The target is a DUF4926 domain-containing protein from Rhodospirillales: MSRHELPPRDDANRRLGIAIGWDRPLNTYFVQVLDPTRDEEEPGFEILWKGTAFGEILSVDDAIALVAPWAEIPTDLRVLLILDRIRTA

The starting binder is a nanobody (VHH), numbered sequentially along its chain: QVQLVESGGGLVQPGGSLRLSCAASGFPISNYLMTWVRQAPGKGPEWIAVILASGKTLRTDSTKGRFTISRDNAKNTLYLQMTSLKPEDTALYYCAKLDEEYVRYEYRGPGTQVTVSS

Predicted starting complex, target first:
């Protein structure tokens, strides 16, 4: 399982925990946007969490597009995500 | 015909250096993501370094900065400069053209053997 923490896109999002990666057991990219100023049980803690089911997200571009509203996207992220997926055991 | 041919491997003592070459034909390497991959006996393939079409390079952390990928577009040739070689670097080294759409190596050469031993 790989995980890349992403910087927030702007000041409005600076509080957010933003991540994207490859989940090898589930064979999916995953994206996560959390608001840690809220309790975990509270509505609004989990703003976005995709890639939690087997084979849910197989396009790296789709995964990046899902997280891009909240995060700066490093220019090398796409290649790193591709390499995470094709890395063998 | 698309072809990749690796050379420059051999037997070297620990601490030594080698420069691997990958001569490409049938496509311009400057247009694609190119990578060096190694495979040790009994292990799966491990990517070592990549060079993007833009010329930006990335390398795996496991080699601790000892290996540097480069290319010469005029010669259509990819290079891997290896320094401070260790016995664990013993492997078959091959270059590959990455297919980003299908997330696989589209073409690869037969490889060149690097053996690091006293």
């Amino acid at each position: 399982m790989s995980r890349h923490e992403l910087p927030p896109r702007d000041d409005a999002n600076r509080r957010l925990g933003i991540a994207i990666g490859w989940d090898r057991p589930l064979n999916t990219y995953f994206v996560q946007v959390l608001d840690p100023t809220r309790d975990e049980e509270e509505p609004g803690f989990e703003i976005l969490w995709k890639g939690t089911a087997f084979g849910e997200i197989l396009s790296v571009d789709d995964a990046i597009a899902l997280v891009a509203p909240w995060a700066e996207i490093p220019t090398d992220l796409r290649v790193l995500l591709i390499l995470d997926r094709i890395r063998t055991a | 015909q698309v072809q990749l041919v690796e050379s420059g491997g051999g037997l070297v003592q620990p601490g030594g250096s080698l420069r691997l070459s990958c001569a490409a034909s049938g496509f311009p390497i400057s247009n694609y993501l190119m990578t060096w991959v190694r495979q040790a006996p009994g292990k799966g393939p491990e990517w070592i370094a990549v060079i993007l079409a833009s010329g930006k390079t990335l390398r795996t952390d496991s080699t601790k900065g000892r290996f540097t990928i480069s290319r010469d577009n005029a010669k259509n040739t990819l290079y891997l400069q290896m320094t401070s070689l260790k016995p664990e670097d013993t492997a078959l080294y091959y270059c590959a053209k990455l297919d980003e759409e299908y997330v696989r190596y589209e073409y690869r050469g037969p490889g060149t053997q690097v053996t690091v031993s006293s």

All structures and changes in binding described here come from prediction, not from measurement.

## Design 1: E100W

The mutation E100W, in the binder's CDR3, is expected to reduce affinity. It exchanges a negatively charged side chain for a bulky aromatic one. Neither the starting nanobody nor this variant can be placed on the target with confidence, so there are no contacts to explain the difference. The starting sequence remains the parent, the design on which the next mutation is made.

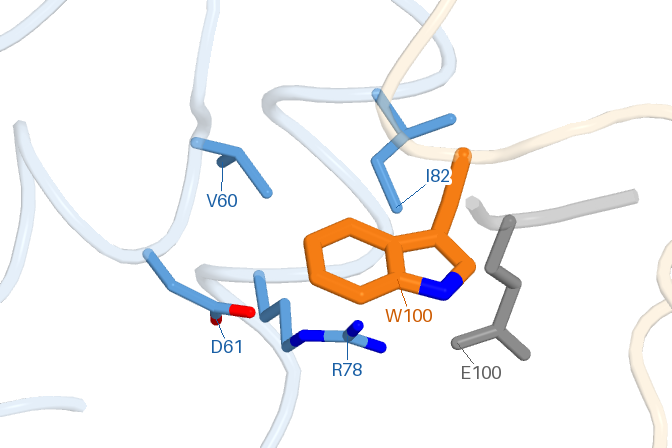
Close-up of E100W, with the old side chain in gray, the new one in orange, and target residues V60, D61, R78 and I82 in blue. Each close-up shows one of several predicted models, with close polar atoms joined by dashes; a bond that most other predictions lack is treated as absent in the text.

## Design 2: L52Y

With L52Y in CDR2, predicted binding is stronger. The parent has no reliable binding geometry, whereas this variant settles into a defined one, with Y52 lying against target V79 and forming a hydrogen bond to target D76. Tyrosine probably suits this helical patch because its ring can cover a nonpolar side chain while its hydroxyl can pair with a nearby acid. L52Y is carried forward.

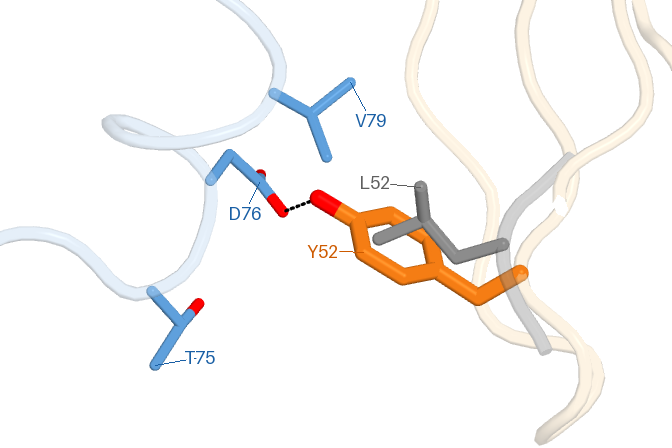
L52Y is shown beside target residues T75, D76 and V79.

## Design 3: L58R

L58R, also in CDR2, is predicted to diminish binding sharply. In the parent, L58 rests against target D76, V79 and L80, and with arginine there the complex is no longer modelled reliably. The acidic D76 might seem to invite a positive charge, but the valine and leucine beside it are hydrophobic, and burying a charge against them is likely to be costly. The parent keeps L58.

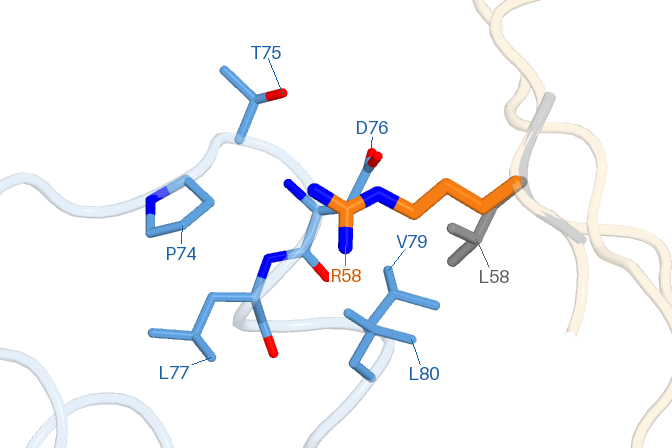
The L58R variant is laid onto the parent's pose, near target residues including D76, V79 and L80.

## Design 4: L58Y

The L58Y variant is expected to be a much weaker binder than the parent. Its placement on the target is uncertain, so nothing can be seen to replace leucine's contacts with target D76, V79 and L80. Tyrosine is uncharged, which suggests that charge is not the only problem at this position. Both replacements are larger and more polar than leucine, and the site may need a compact hydrophobic group. L58 stays.

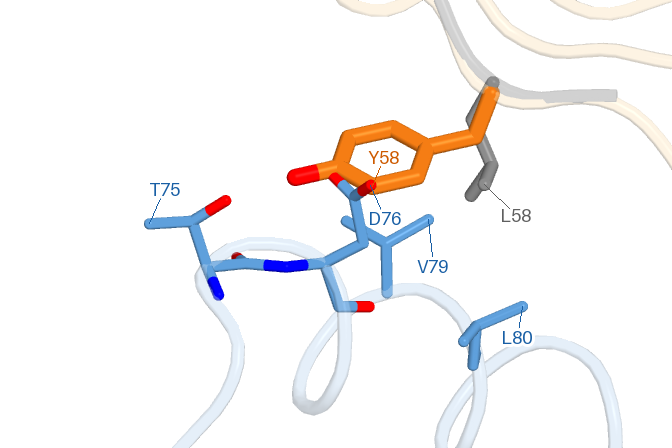
L58Y is superimposed on the parent's pose, with target T75, D76, V79 and L80.

## Design 5: E100L

Back in CDR3, E100L is inferior by the score. The parent's E100 forms a salt bridge with target R78 and also leans on target I82, while the leucine variant has no dependable bound structure. Leucine could in principle supply the nonpolar contact, but it cannot pair with arginine, so the charge is probably an important part of what glutamate offers. The mutation is dropped.

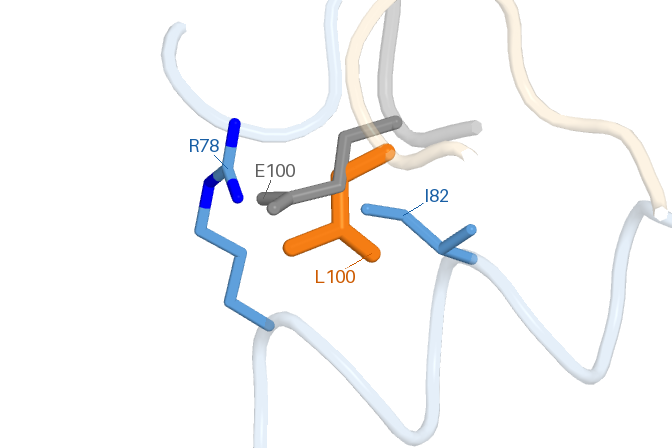
E100L appears with target residues R78 and I82.

## Design 6: V103A

The CDR3 mutation V103A is expected to enhance affinity. Valine touches target R85 and I86, and alanine keeps only the contact with R85, so the contacts alone do not account for the gain. One possibility is that the branched valine crowds the target helix or strains its own loop, and a lone methyl group fits more easily. The parent now carries L52Y+V103A.

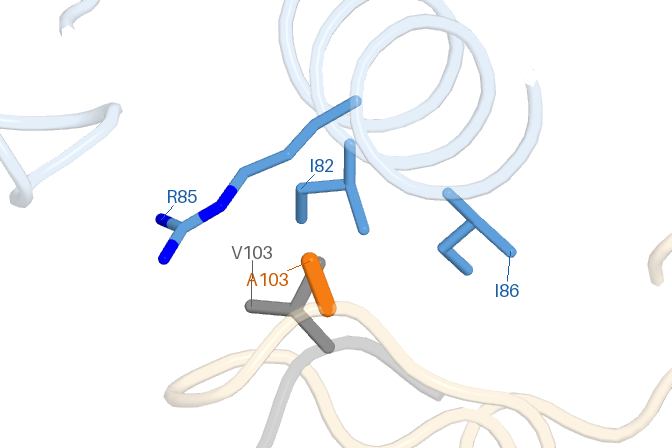
V103A is shown next to target I82, R85 and I86.

## Design 7: E100R

Predicted binding is far weaker with E100R. The parent's glutamate pairs with target R78 and contacts I82, but the variant yields no trustworthy complex. Reversing the charge would put two arginines close together, turning attraction into repulsion. That may be why the loss is more pronounced than with leucine, which only removes the charge. E100 is retained.

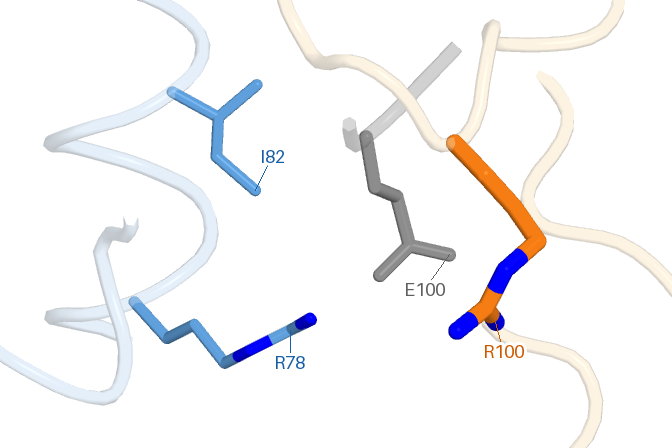
The E100R variant is overlaid on the parent's pose beside target R78 and I82.

## Design 8: A103P

A103P is predicted to diminish binding greatly. Alanine sits against target R85, and with proline the binder's position becomes uncertain. Although proline is also fairly small and nonpolar, its ring restricts the backbone and removes the amide hydrogen, either of which could disturb the shape of CDR3. The parent is unchanged.

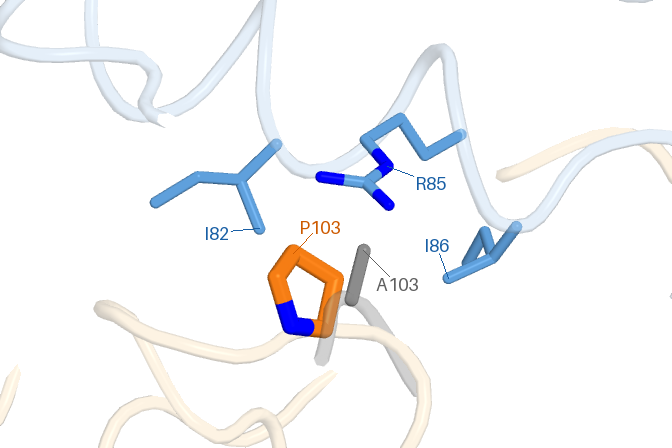
Close-up of A103P with target residues I82, R85 and I86.

## Design 9: K56R

In CDR2, K56R is predicted to boost binding. Lysine makes a hydrogen bond to target T75, whereas arginine lies against T75 and forms a salt bridge with target D76. Both residues are positive, so the benefit probably comes from geometry: arginine's longer reach and broad guanidinium group can engage a carboxylate that lysine misses. The new parent is L52Y+K56R+V103A.

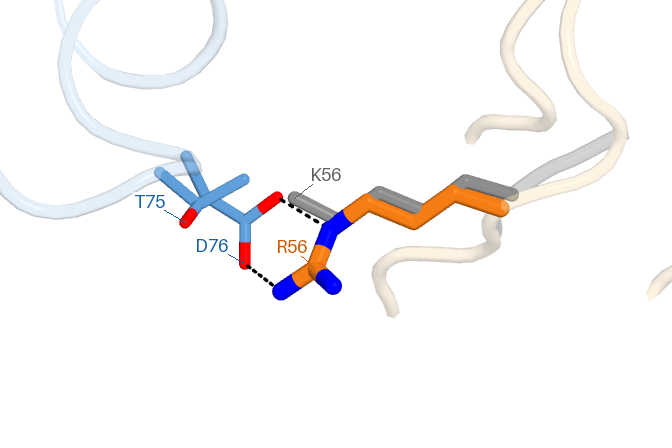
K56R is drawn with target residues T75 and D76.

## Design 10: D99W

With D99W in CDR3, the nanobody is expected to be a much weaker binder. D99 only grazes target I82, yet the tryptophan variant cannot be placed reliably. So slight a contact does not explain so large a loss. Aspartate may help to hold the loop in shape, or there may be no room for an indole ring. D99 is kept.

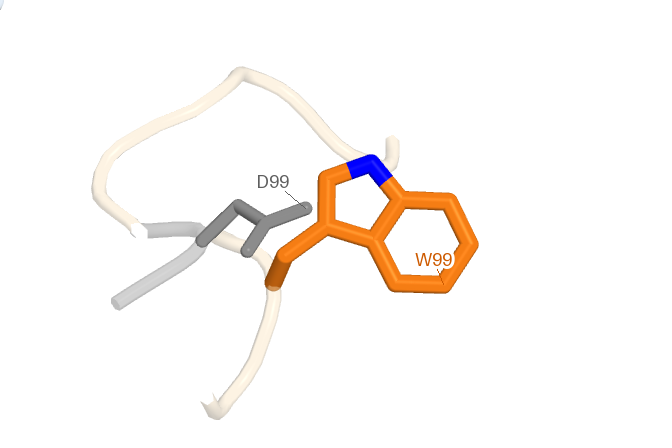
The D99W variant is laid onto the parent's pose, with no target residue close enough to draw.

## Design 11: A103S

A103S is far inferior to the parent by the score. The parent's alanine contacts target R85, while the serine variant has no well-defined binding mode. Serine adds only a hydroxyl, which may be costly to remove from water if it finds no partner. Taken with valine and proline, this suggests that position 103 favors a small, nonpolar residue with an ordinary backbone. Alanine stays.

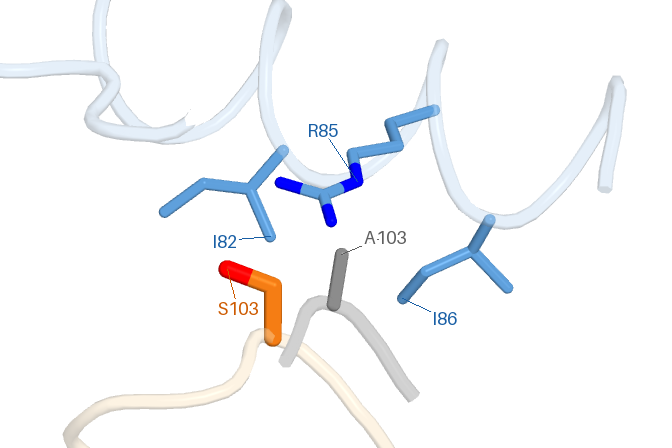
A103S is superimposed on the parent's pose near target I82, R85 and I86.

## Design 12: Y102E

The CDR3 mutation Y102E leaves predicted binding about the same. Tyrosine makes only a glancing contact with target R85, and glutamate makes no consistent contact at all. An acid near an arginine does not guarantee a salt bridge, and this position seems to contribute little to the interface. With no clear gain, the parent keeps Y102.

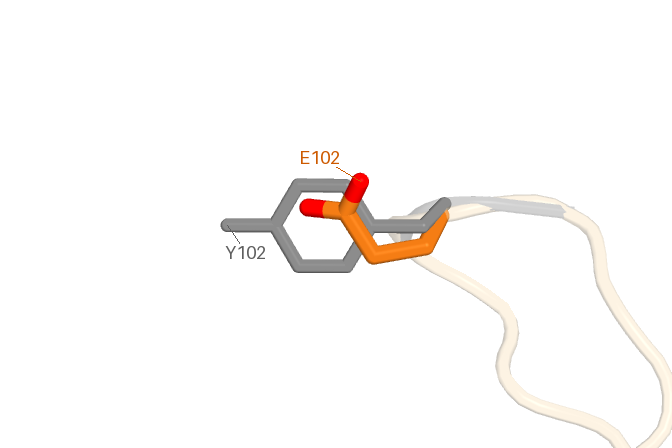
Close-up of Y102E, with no target residue near enough to be shown.

## Design 13: Y52L

Y52L, which restores the starting residue in CDR2, is expected to reduce affinity substantially. Leucine still touches target V79, but the hydrogen bond to target D76 is gone. Other contacts change too: binder V50 loses target V79, and binder L98 trades target L83 for I86. The tyrosine therefore seems to help seat the surrounding interface as well as providing its own polar contact. Y52 remains in the parent.

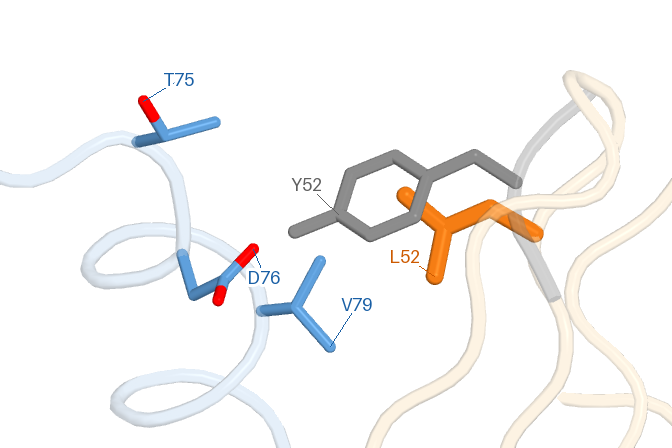
Y52L is shown with target T75, D76 and V79.

## Design 14: R56Y

Predicted binding is weaker with R56Y. Tyrosine lies against target T75 and D76 but cannot reproduce arginine's salt bridge, and binder Y52 also loses its hydrogen bond to D76. One mutation thus removes both polar interactions with this aspartate, and simple packing apparently does not make up for them. R56 is retained.

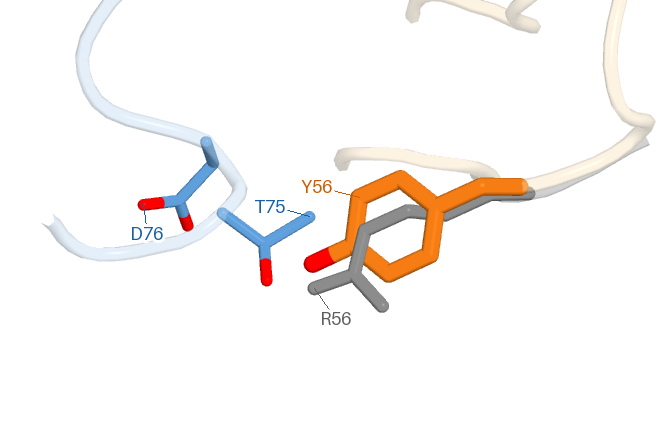
R56Y appears beside target residues T75 and D76.

## Design 15: L33N

In CDR1, L33N is predicted to diminish binding severely. The parent's leucine rests on target V79. With asparagine, the binder shifts on the target, N33 merely brushes target R87, and binder L58 also loses its contact with V79. A polar amide is a poor partner for valine, and the shift suggests that L33 helps to anchor the hydrophobic cluster around it. The mutation is not kept.

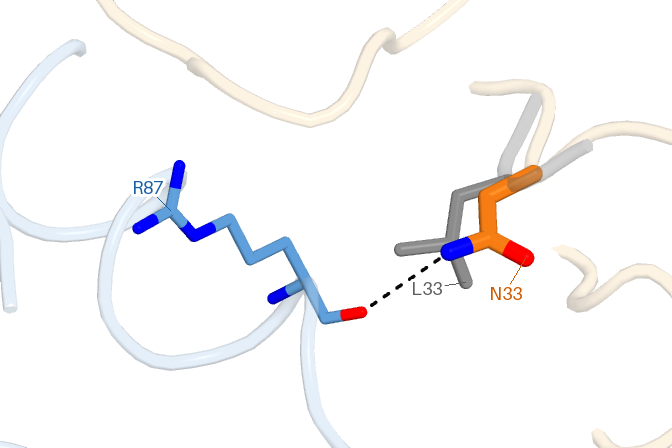
L33N is shown near target R87, with the parent binder laid onto the variant's pose.

## Design 16: L58R

L58R, now made in a parent that has gained K56R and V103A, is expected to give a far weaker binder. As before, leucine contacts target D76, V79 and L80, and the arginine variant has no credible placement. The gains elsewhere do not make this position more tolerant, which is consistent with a local need for hydrophobic packing. The parent stands.

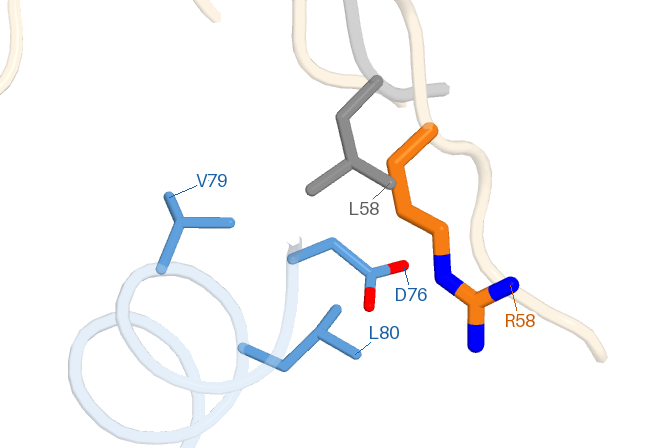
Close-up of L58R with target D76, V79 and L80.

## Design 17: L98I

With L98I in CDR3, the design is roughly level with the parent by the score. Leucine sits against target I82 and L83, whereas isoleucine makes lighter contact with I82, L83 and I86. The two isomers are similarly hydrophobic, and a broader, looser fit may offset the loss of closer packing. The parent keeps L98.

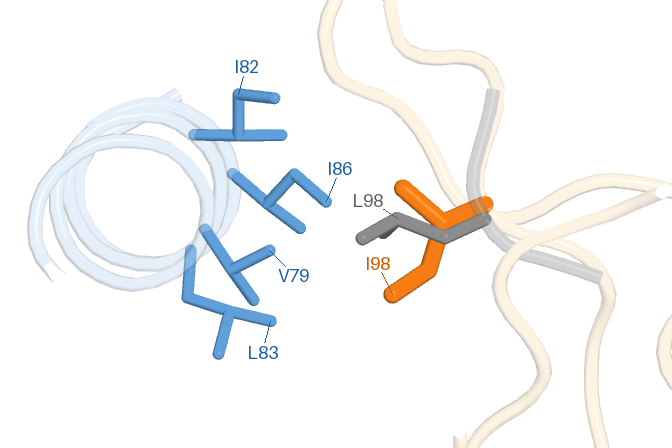
L98I is drawn among target residues V79, I82, L83 and I86.

## The final design and what the target favors

The best design overall is L52Y+K56R+V103A, with a confidently modelled interface and predicted binding far stronger than that of the starting nanobody.

Its sequence is: QVQLVESGGGLVQPGGSLRLSCAASGFPISNYLMTWVRQAPGKGPEWIAVIYASGRTLRTDSTKGRFTISRDNAKNTLYLQMTSLKPEDTALYYCAKLDEEYARYEYRGPGTQVTVSS

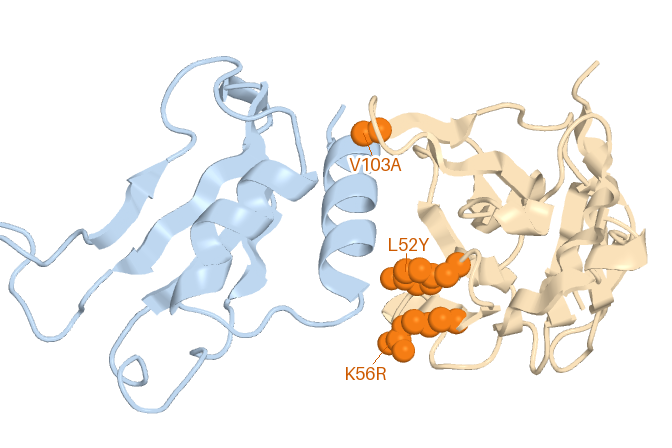
The whole final complex is shown with the target in pale blue, the binder in pale orange, and the side chains that differ from the start as orange spheres.

The predictions favor a binder that covers the target's hydrophobic helical surface, formed by V79, L80, I82, L83 and I86. Binder L33, V50, Y52 and L58 gather around target V79. The binder's framework residue W47 meets L80 and L83, its L98 meets I82 and L83, and its Y105 meets I86. Leucine is preferred over the more polar residues tried at 33 and 58, and either leucine or isoleucine serves at 98. W47, V50 and Y105 are never varied, so their roles rest on the modelled structure alone.

Around this core, the predictions favor matched polar partners: tyrosine at 52 and arginine at 56 for target D76, and glutamate at 100 for target R78. Position 103, against target R85, does best with alanine, while 102 accepts either tyrosine or glutamate.

The changes to avoid, by these predictions, are large or polar residues at 58, a polar residue at 33, loss or reversal of the charge at 100, and removal of either partner of target D76. Tryptophan at 99 and proline or serine at 103 are also strongly disfavored, so a CDR3 residue with little target contact is not necessarily free to change.